The target is an SMI1-KNR4 cell-wall protein from an unclassified Streptomyces.

Target sequence: MLAAEARLGVRLPPAYRNFLLTSNGWTTIGRLDLLGAEEIGWFPDLDPGLLEAWESAGFPDVTGTLERSLLITNDDGGSGGHWLLDSGRVAEDGEWIAYEWWPGEGGDLEEHDNFGDLVARAVEASS

Starting nanobody, numbered sequentially along the chain: QVQLVESGGGLVQPGRSLRLSCAASGYISGFGLMAWYRQAPGKQRELVASITRSGRTNYADSVKGRFTISRDNGKNTVYLQMNSLKPEDTAVYYCNVPTKDYWGQGTQVTVSS

In silico complex, binder last:
């Protein structure tokens, strides 16, 4: 069991869990940095300011998704991009719906089937 | 950095219309979520309307059906069409980029007979 699962109170989706056990982070995939297991967290804990901005603007579908999602990327590189794993949208195989989100550039959550799909697209886009 | 310039305010009679504009200049990369707020004397700022880059909108209950927010992404400009104005709409209106906490100087709207 990853220490992150105990800290977060969830079983991580299988593909992402295996990624963390193998790599524990990844600098620069596409335009993003993936956080290590000790750095990931619930979106409201990691970026409450961005949550408040979207709450104040009145988009409860966005903020509702953010409130139940893990943030697994950081923006220290200045990319403004976010990968999110939605703990409220779990498939039969245990995978969670994933999002790529660029709130400063377009604002819409781009839905993907799971973490594996996001990684595949990011690797394909950077080749 | 973004500089926001509001325009279009003024003194109007009840039932009339005004159109506010907010032009963004300078640094505009990441310029997506936009909002109009207003502040009447002695009151807190309140949301009037907001718009995403893709054109999704939200309105305060007090202005629904009377106000319309829109944007022209080619000009980096956001508009607020204010119809059927009422005295309670009197306020300073501010353009805002919520995700970056950028605010314009404000433009006064006064609705009085």
């Amino acid at each position: 069991m990853l220490a992150a699962e105990a800290r977060l109170g969830v079983r991580l989706p299988p593909a992402y869990r295996n990624f963390l056990l193998t790599s524990n982070g990844w600098t620069t995939i596409g335009r993003l940095d993936l956080l290590g297991a000790e750095e990931i967290g619930w979106f409201p804990d990691l970026d409450p300011g961005l949550l408040e901005a979207w709450e104040s603007a009145g988009f409860p579908d966005v903020t509702g998704t953010l409130e139940r999602s893990l943030l697994i990327t950081n923006d220290d590189g200045g990319s403004g991009g976010h990968w999110l794993l939605d703990s409220g949208r779990v498939a039969e195989d245990g995978e969670w719906i994933a999002y790529e989100w660029w709130p400063g550039e377009g604002g819409d959550l781009e839905e993907h089937d799971n973490f594996g799909d996001l990684v595949a697209r990011a690797v394909e886009a950077s080749s | 950095q973004v500089q926001l310039v509001e325009s279009g305010g003024g003194l109007v009679q009840p039932g009339r219309s005004l159109r506010l504009s907010c032009a963004a200049s300078g640094y505009i990369s990441g310029f997506g979520l936009m909002a109009w707020y207003r502040q009447a004397p002695g009151k807190q700022r309140e949301l009037v309307a907001s718009i995403t880059r893709s054109g999704r909108t939200n309105y305060a209950d007090s202005v629904k059906g009377r106000f319309t927010i829109s944007r022209d992404n080619g000009k980096n400009t956001v508009y607020l069409q204010m119809n059927s104005l009422k005295p309670e709409d009197t306020a300073v209106y501010y353009c805002n980029v919520p995700t970056k906490d950028y605010w314009g100087q404000g433009t006064q709207v006064t609705v009085s007979s």

All structures here are computer models, and every effect on binding is predicted from them rather than measured.

The first step makes two swaps in the binder: Phe31→Ser in CDR1 and Thr57→Ala in CDR2. The old residues only graze the target, at Gly104 and Phe59 respectively. Given these swaps, the model expects essentially unaltered binding, so the starting design remains the incumbent. Ser31 settles against the target's Trp54 and Pro103 and forms a backbone hydrogen bond with Gly104, but the binder's Ser54 loses its bond to the target's Asp108. The gains and losses may simply cancel.

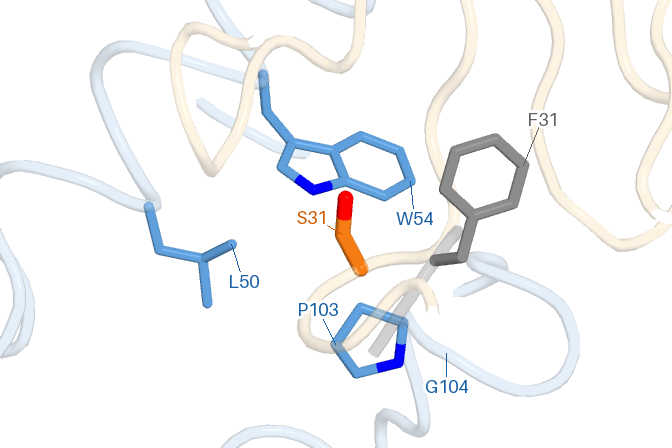
Phe31→Ser near the target's Trp54, Pro103 and Gly104, with the old binder laid onto the new pose, the old side chain gray, the new one orange and target residues blue. Here and below, any dashes link polar atoms that lie close in one sampled model; some don't hold up in repeat predictions, and the text doesn't count them.

Next come Gly30→Met and Leu33→Tyr, both in CDR1. Gly30 brushes the target's Gly104, while Leu33 rests on its Trp54, Ala57 and Phe59. The mutant should bind far less avidly than the incumbent. The model cannot place it reliably, leaving no contacts to read. A larger, hydroxyl-bearing ring may not fit the hydrophobic patch under leucine, though Met30 could contribute.

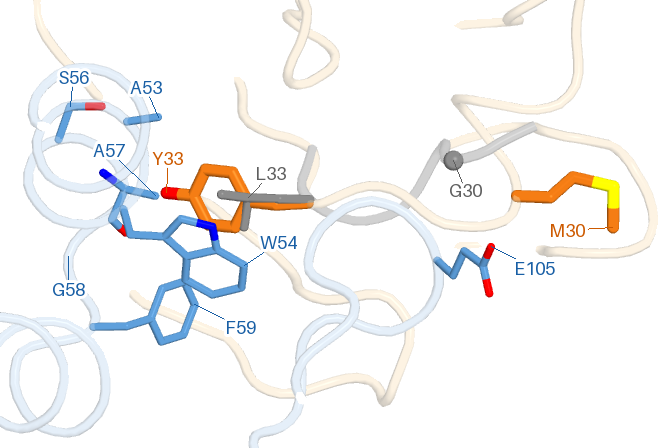
Leu33→Tyr and Gly30→Met, laid onto the earlier pose beside the target's Trp54, Ala57 and Phe59.

Phe31→Ser is now paired with Arg53→Gln in CDR2. Phe31 skims the target's Gly104, and Arg53 lies against its Glu105 and Gly106, hydrogen bonding to the Glu105 backbone. Of the two designs, the better predicted binder is the variant, which becomes the incumbent. Gln53 keeps the packing without that bond, Ser31 makes little contact, and the binder's Ser54 now hydrogen bonds to the target's Gly106 backbone. Shorter side chains may let CDR2 sit closer to this loop, but neither swap is tested alone.

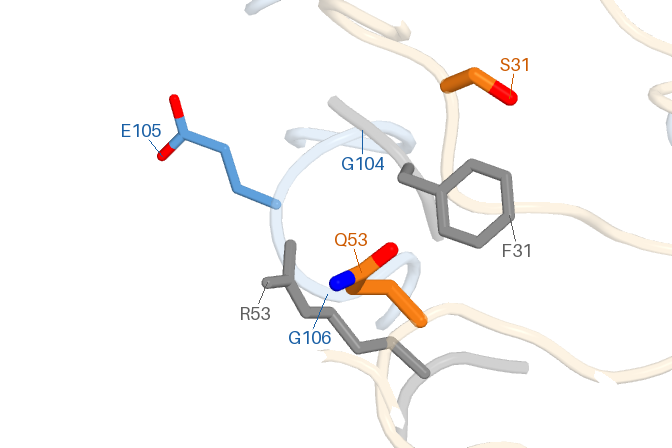
Arg53→Gln and Phe31→Ser with the target's Gly104, Glu105 and Gly106.

The following step combines Gly32→Ala in CDR1 with Pro98→Leu in CDR3. Gly32 lightly touches the target's Pro103 and Gly104, and Pro98 its Ala53 and Ser56. In this variant, recognition of the target is predicted to be far poorer. Leu98 reaches the target's Ala57 and Ala32 adds nothing, while the binder's Ser54 stops packing against the target's Gly106. Such small shifts hardly explain the drop; glycine and proline may be needed to shape their loops.

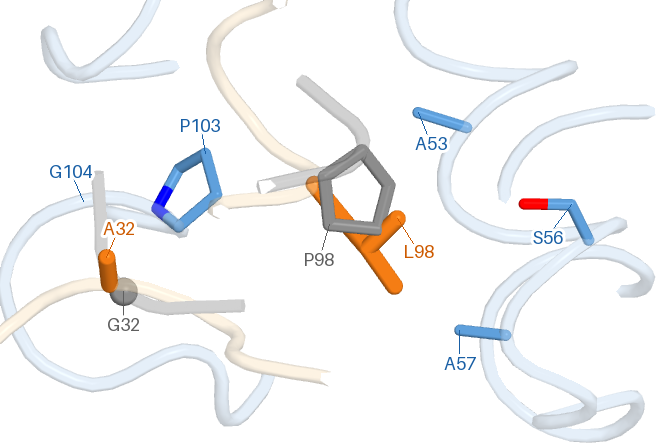
Gly32→Ala and Pro98→Leu near the target's Ala53, Ala57, Pro103 and Gly104.

Gly30→Phe and Asn58→Ser follow. Gly30 grazes the target's Gly78, Ser79 and Gly104. Asn58, in CDR2, hydrogen bonds to the target's Ala57 backbone and leans on its Gly58 and Phe59. Given these swaps, the model expects diminished binding. Phe30 finds no stable partner, and the shorter Ser58 bonds to the target's Gly58 instead. The binder's Ser54 also loses its hold on the target's Gly106, a plausible source of the cost.

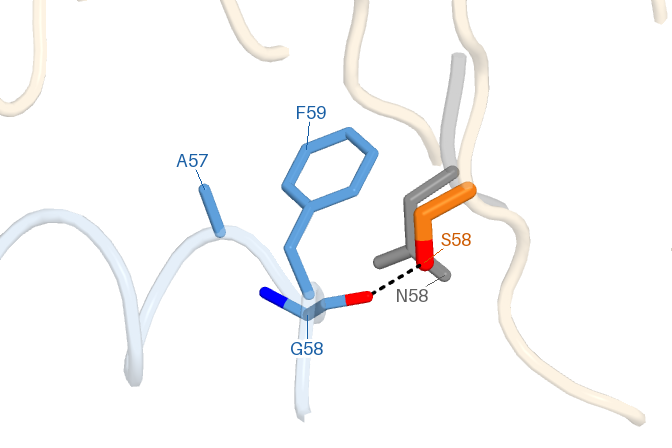
Asn58→Ser beside the target's Ala57, Gly58 and Phe59.

The next swaps are Tyr27→Phe in CDR1 and Ser54→Gly in CDR2. Tyr27 has no lasting contact with the target, while Ser54 packs against and hydrogen bonds to its Gly106. This mutant should bind more avidly than the incumbent, and takes its place. Phe27 also stays off the target, and Gly54 retains only the backbone-to-backbone bond with Gly106. The contacts do not account for the gain, though glycine may ease the CDR2 turn.

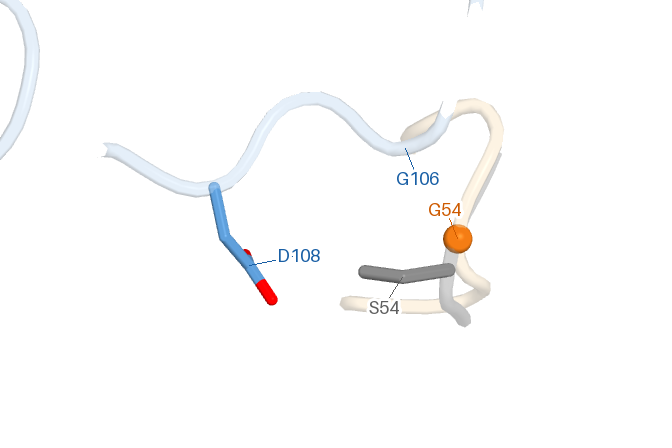
Ser54→Gly near the target's Gly106 and Asp108.

Leu33→Tyr returns, with Thr57→Ile. Leu33 covers the target's Trp54, Ala57 and Phe59, and Thr57 just reaches Phe59. Between incumbent and variant, the better predicted binder is the incumbent by a wide margin. No dependable pose emerges. Both tyrosine variants behave this way, which suggests crowding at position 33 without clearing the isoleucine.

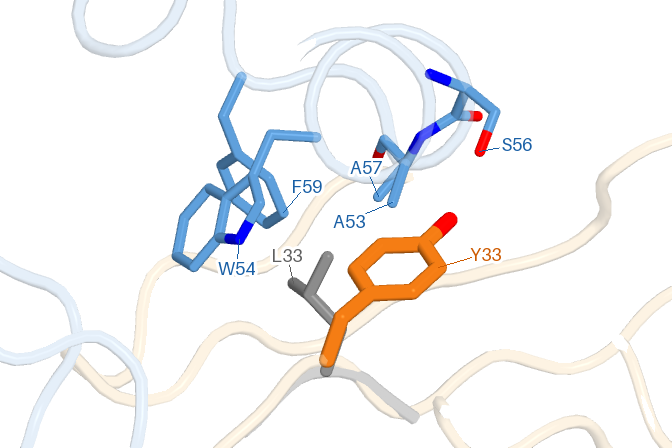
Leu33→Tyr, laid onto the earlier pose by the target's Ala53, Trp54, Ala57 and Phe59.

Another step takes Leu33→Arg with Arg56→Thr. Leu33 sits on the same hydrophobic patch, while Arg56, in CDR2, lies along the target's Phe59 and forms a salt bridge with its Asp61. In this variant, modelled recognition is much poorer. The binder docks differently, with Arg33 pairing with the target's Glu55 and Glu67 and Thr56 bonding to its Asp45. Placing a charge on the patch while removing the Asp61 bridge probably undoes the original fit, and the new salt bridges do not compensate.

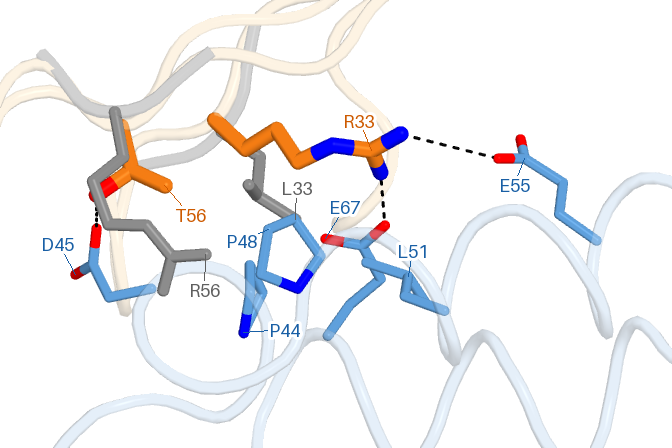
Leu33→Arg and Arg56→Thr near the target's Asp45, Glu55 and Glu67, with the old binder laid onto the new pose.

Ser50→Arg and Thr57→Val both alter CDR2. Ser50 nestles against the target's Ala57 and hydrogen bonds to its backbone, while Thr57 is at the edge of its Phe59. Given this pair, the model expects greatly diminished binding. It finds no convincing placement for the binder. Valine is about the size of threonine, so the likelier problem is a long, charged arginine where a small hydroxyl meets the target's backbone.

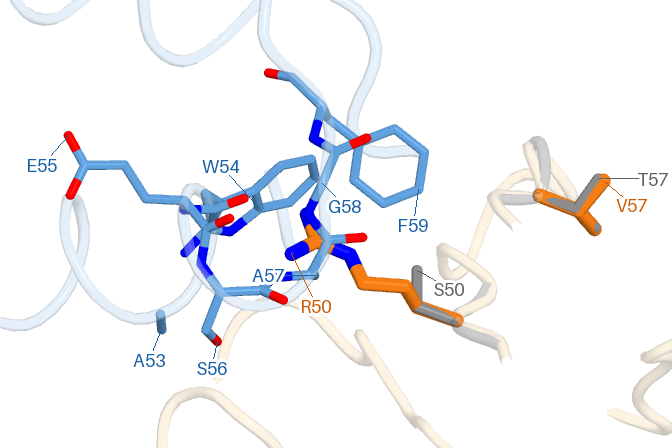
Ser50→Arg and Thr57→Val, laid onto the earlier pose along the target's Ser56, Ala57, Gly58 and Phe59.

Thr52→Leu and Gln53→Met change neighbors in CDR2. Thr52 contacts the target's Trp54 and Phe59, and Gln53 spans its Gly104, Glu105 and Gly106. The mutant should bind less avidly than the incumbent. Leu52 keeps the aromatic contacts and adds the target's Gly107, but Met53 holds only Glu105. Greasier side chains seem a poor match for a loop that mostly offers polar backbone.

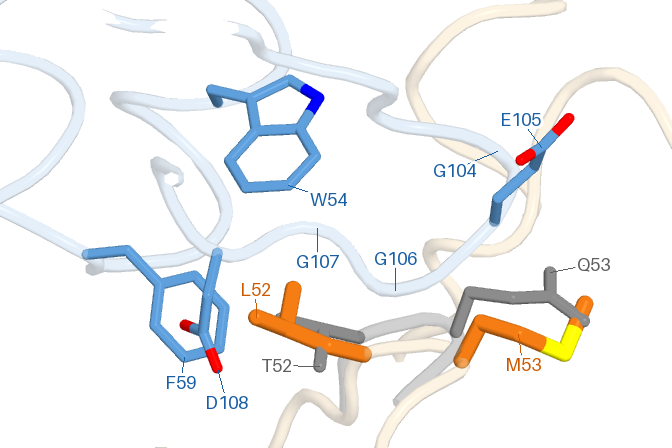
Thr52→Leu and Gln53→Met with the target's Trp54, Phe59, Glu105 and Gly107.

Gly30→Arg comes next, with Ser50→Asn. Gly30 brushes the target's Ser79 and Gly104, and Ser50 bonds to its Ala57 backbone. Of the two designs, the one predicted to bind better is the incumbent. Arg30 gains a salt bridge with the target's Asp75, and Asn50 preserves the Ala57 bond. However, the binder's Leu33 and Asn58 both slip off the target's Phe59. The larger asparagine may be prying that side of the interface open.

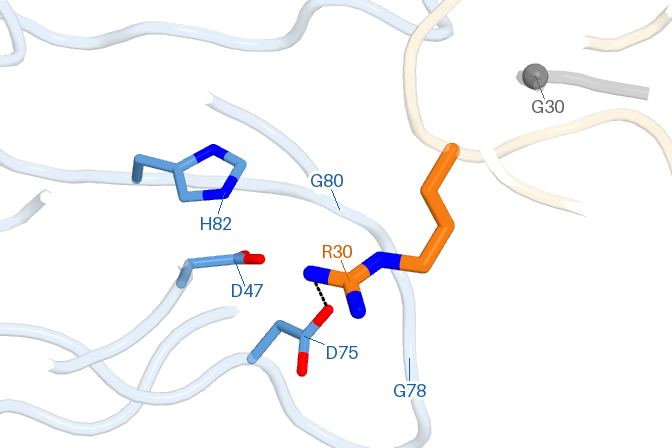
Gly30→Arg near the target's Asp47, Asp75 and His82, with the old binder laid onto the new pose.

The next step pairs Gly32→Lys with Thr52→Val. Gly32 skims the target's Pro103 and Gly104, and Thr52 rests on its Trp54 and Phe59. In this variant, predicted recognition is far poorer. Lys32 presses on the target's Gly104 and Val52 keeps the aromatic contacts, but the binder's Gln53 loses the target's Gly104 and Glu105, and Leu33 loses Phe59. As with alanine, a side chain at position 32 may disturb the fit, although losing the threonine hydroxyl could also matter.

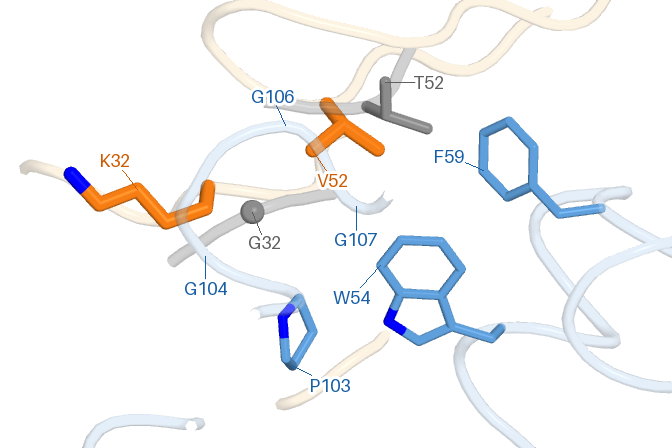
Thr52→Val and Gly32→Lys by the target's Trp54, Phe59, Pro103 and Gly104.

Leu33→Ala and Thr52→Trp replace binder residues that share the target's Trp54 and Phe59, with Leu33 also touching its Ala57. Given these swaps, the model expects sharply diminished binding. No trustworthy pose results. Alanine probably leaves a gap over the patch, and a bulky tryptophan on the adjacent loop may collide with the target instead of filling it.

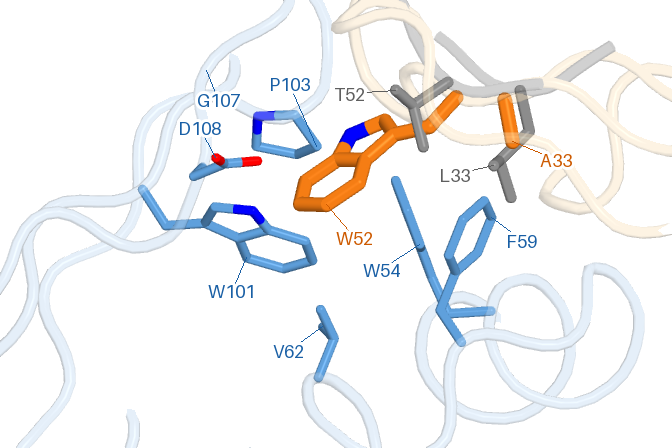
Thr52→Trp and Leu33→Ala, laid onto the earlier pose near the target's Trp54, Phe59, Val62 and Trp101.

Gly30→Arg is then combined with Thr57→Ala. Gly30 only grazes the target's Ser79 and Gly104, and Thr57 its Phe59. This mutant should bind more avidly than the incumbent, and both swaps are carried forward. Arg30 forms salt bridges with the target's Asp47 and Asp75, and Ser31 gains a backbone hydrogen bond to its Trp54, while the binder's Ala57 stays peripheral. Charge pairing is a plausible reason, this time with Ser50 in place and the Phe59 packing intact, though neither swap is isolated.

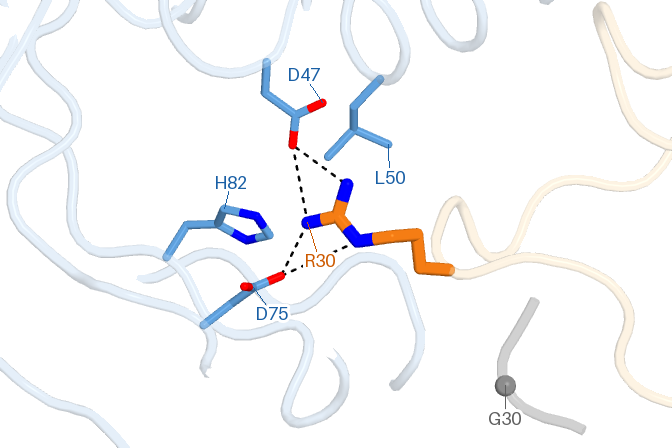
Gly30→Arg with the target's Asp47, Leu50, Asp75 and His82, the old binder laid onto the new pose.

Ser50→Asp and Arg56→Asn are tried together. Ser50 bonds to the target's Ala57 backbone, and Arg56 contacts its Phe59 and Asp61. Of incumbent and variant, the incumbent is by far the better predicted binder. The variant settles into no clear pose. Aspartate cannot donate a hydrogen bond to a backbone carbonyl, asparagine cannot form a salt bridge, and the shift toward negative charge probably suits this acidic surface badly.

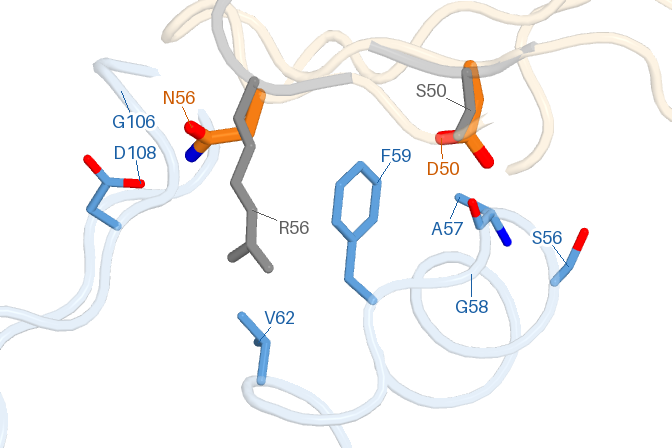
Arg56→Asn and Ser50→Asp, laid onto the earlier pose by the target's Ala57, Gly58 and Phe59.

Ser31→Leu accompanies Gln53→Arg, which restores the starting residue. Ser31 bonds through its backbone to the target's Trp54, and Gln53 lies along its Gly104, Glu105 and Gly106. In this variant, recognition is expected to be much poorer. Leu31 makes no lasting contact, Arg53 touches only Glu105, and Arg30 loses its bridges to the target's Asp47 and Asp75. Bulk at position 31 may shift CDR1 and pull the neighboring arginine away.

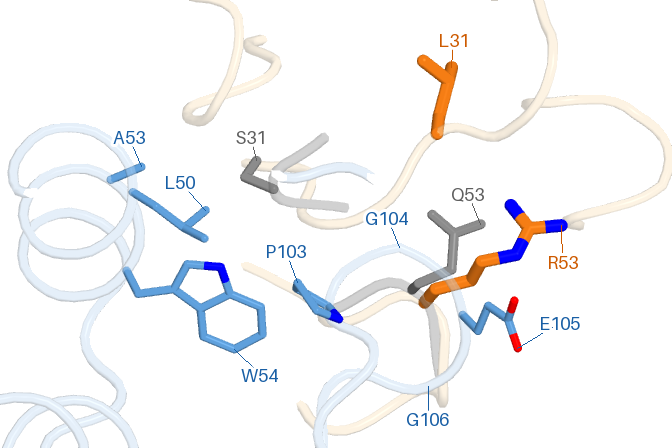
Gln53→Arg and Ser31→Leu near the target's Trp54, Gly104, Glu105 and Gly106.

Leu33→Lys is paired with Ser50→Asn. Leu33 now covers the target's Ala53, Trp54, Ala57 and Phe59, and Ser50 bonds to the backbone of that same Ala57. Given these swaps, the model expects greatly diminished binding. It cannot position the binder with confidence. Asn50 still allowed docking in an earlier step, so burying a lysine charge on the hydrophobic patch is the stronger suspect.

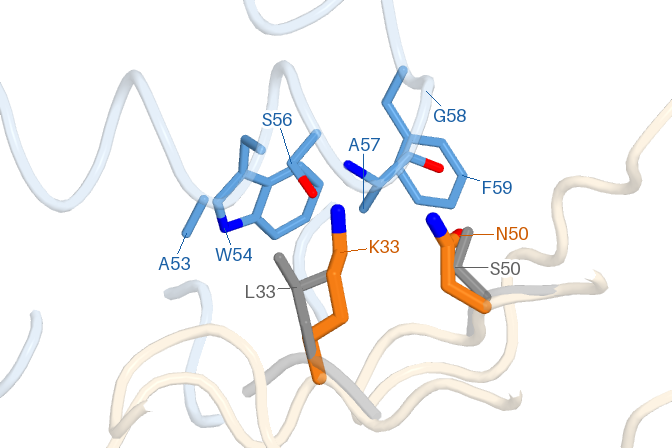
Leu33→Lys and Ser50→Asn, laid onto the earlier pose beside the target's Ala53, Trp54, Ala57 and Phe59.

Asn58→Leu in CDR2 comes with Thr99→Ile in CDR3. Asn58 bonds to the target's Ala57 backbone and packs against its Gly58 and Phe59, while Thr99 touches its Glu52. The mutant should bind far less avidly than the incumbent. Its pose is too uncertain to interpret. Leucine cannot supply the side-chain hydrogen bond, and isoleucine puts a nonpolar group beside a glutamate, so either could be responsible.

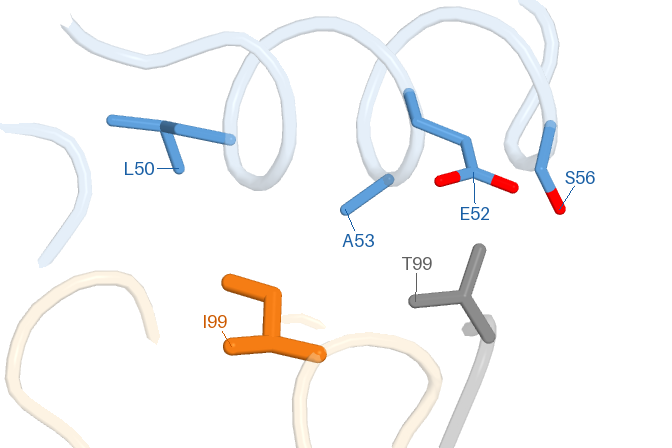
Thr99→Ile, laid onto the earlier pose near the target's Leu50, Glu52, Ala53 and Ser56.

Ser31→Ile is combined with Thr52→Asn. Ser31 has its backbone bond to the target's Trp54, while Thr52 rests on Trp54 and Phe59 and bonds to the target's Gly106 backbone. Of the two designs, the better predicted binder is the incumbent, by a long way. Asn52 keeps those contacts and adds a bond to the target's Asp108, but Ile31 loses touch and the Arg30 salt bridges disappear. This echoes Leu31, again suggesting that a bulky neighbor displaces the arginine.

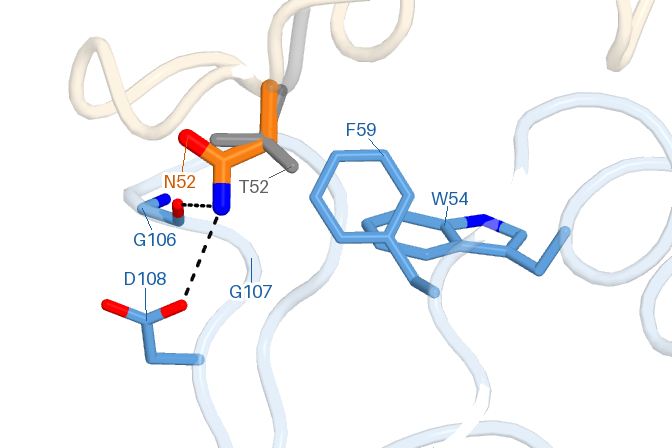
Thr52→Asn with the target's Trp54, Phe59, Gly106 and Asp108.

The best design overall carries Tyr27→Phe, Gly30→Arg, Phe31→Ser, Arg53→Gln, Ser54→Gly and Thr57→Ala. It is predicted to bind far better than the starting nanobody, with a confidently modelled interface.

Final sequence: QVQLVESGGGLVQPGRSLRLSCAASGFISRSGLMAWYRQAPGKQRELVASITQGGRANYADSVKGRFTISRDNGKNTVYLQMNSLKPEDTAVYYCNVPTKDYWGQGTQVTVSS

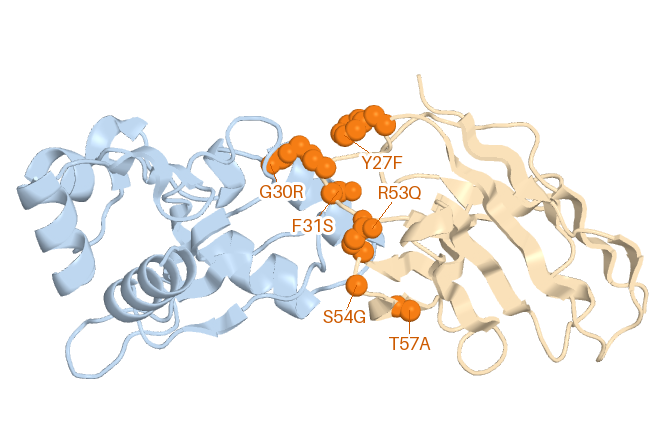
The whole final complex, with the target pale blue, the binder pale orange and side chains that differ from the start as orange spheres.

The predictions favor a binder that covers the target's Ala53, Trp54, Ala57 and Phe59 with a medium-sized aliphatic side chain, here Leu33, flanked by a compact Thr52. Framework Leu47 and CDR3 Pro98 and Thr99 line the same stretch of the target. They also favor polar partners for its exposed backbone: Ser50 and Asn58 at the target's Ala57, and Thr52, Gln53 and Gly54 along its loop from Gly104 to Gly106. At the edges, arginines suit the acidic groups, with Arg30 meeting the target's Asp47 and Asp75 and Arg56 meeting its Asp61. Small residues in CDR1, Ser31 and Gly32, appear to keep that loop seated.

The predictions disfavor charge or a change of size at binder position 33, anything larger than serine at 50, bulk at 31, a side chain at 32, and loss of the polar or charged groups at 52, 56 and 58. Every swap was made with a partner, so these preferences are inferences. Across the steps, a new contact rarely pays in the models when it costs the packing on the target's Phe59 or the salt bridges from the binder's Arg30.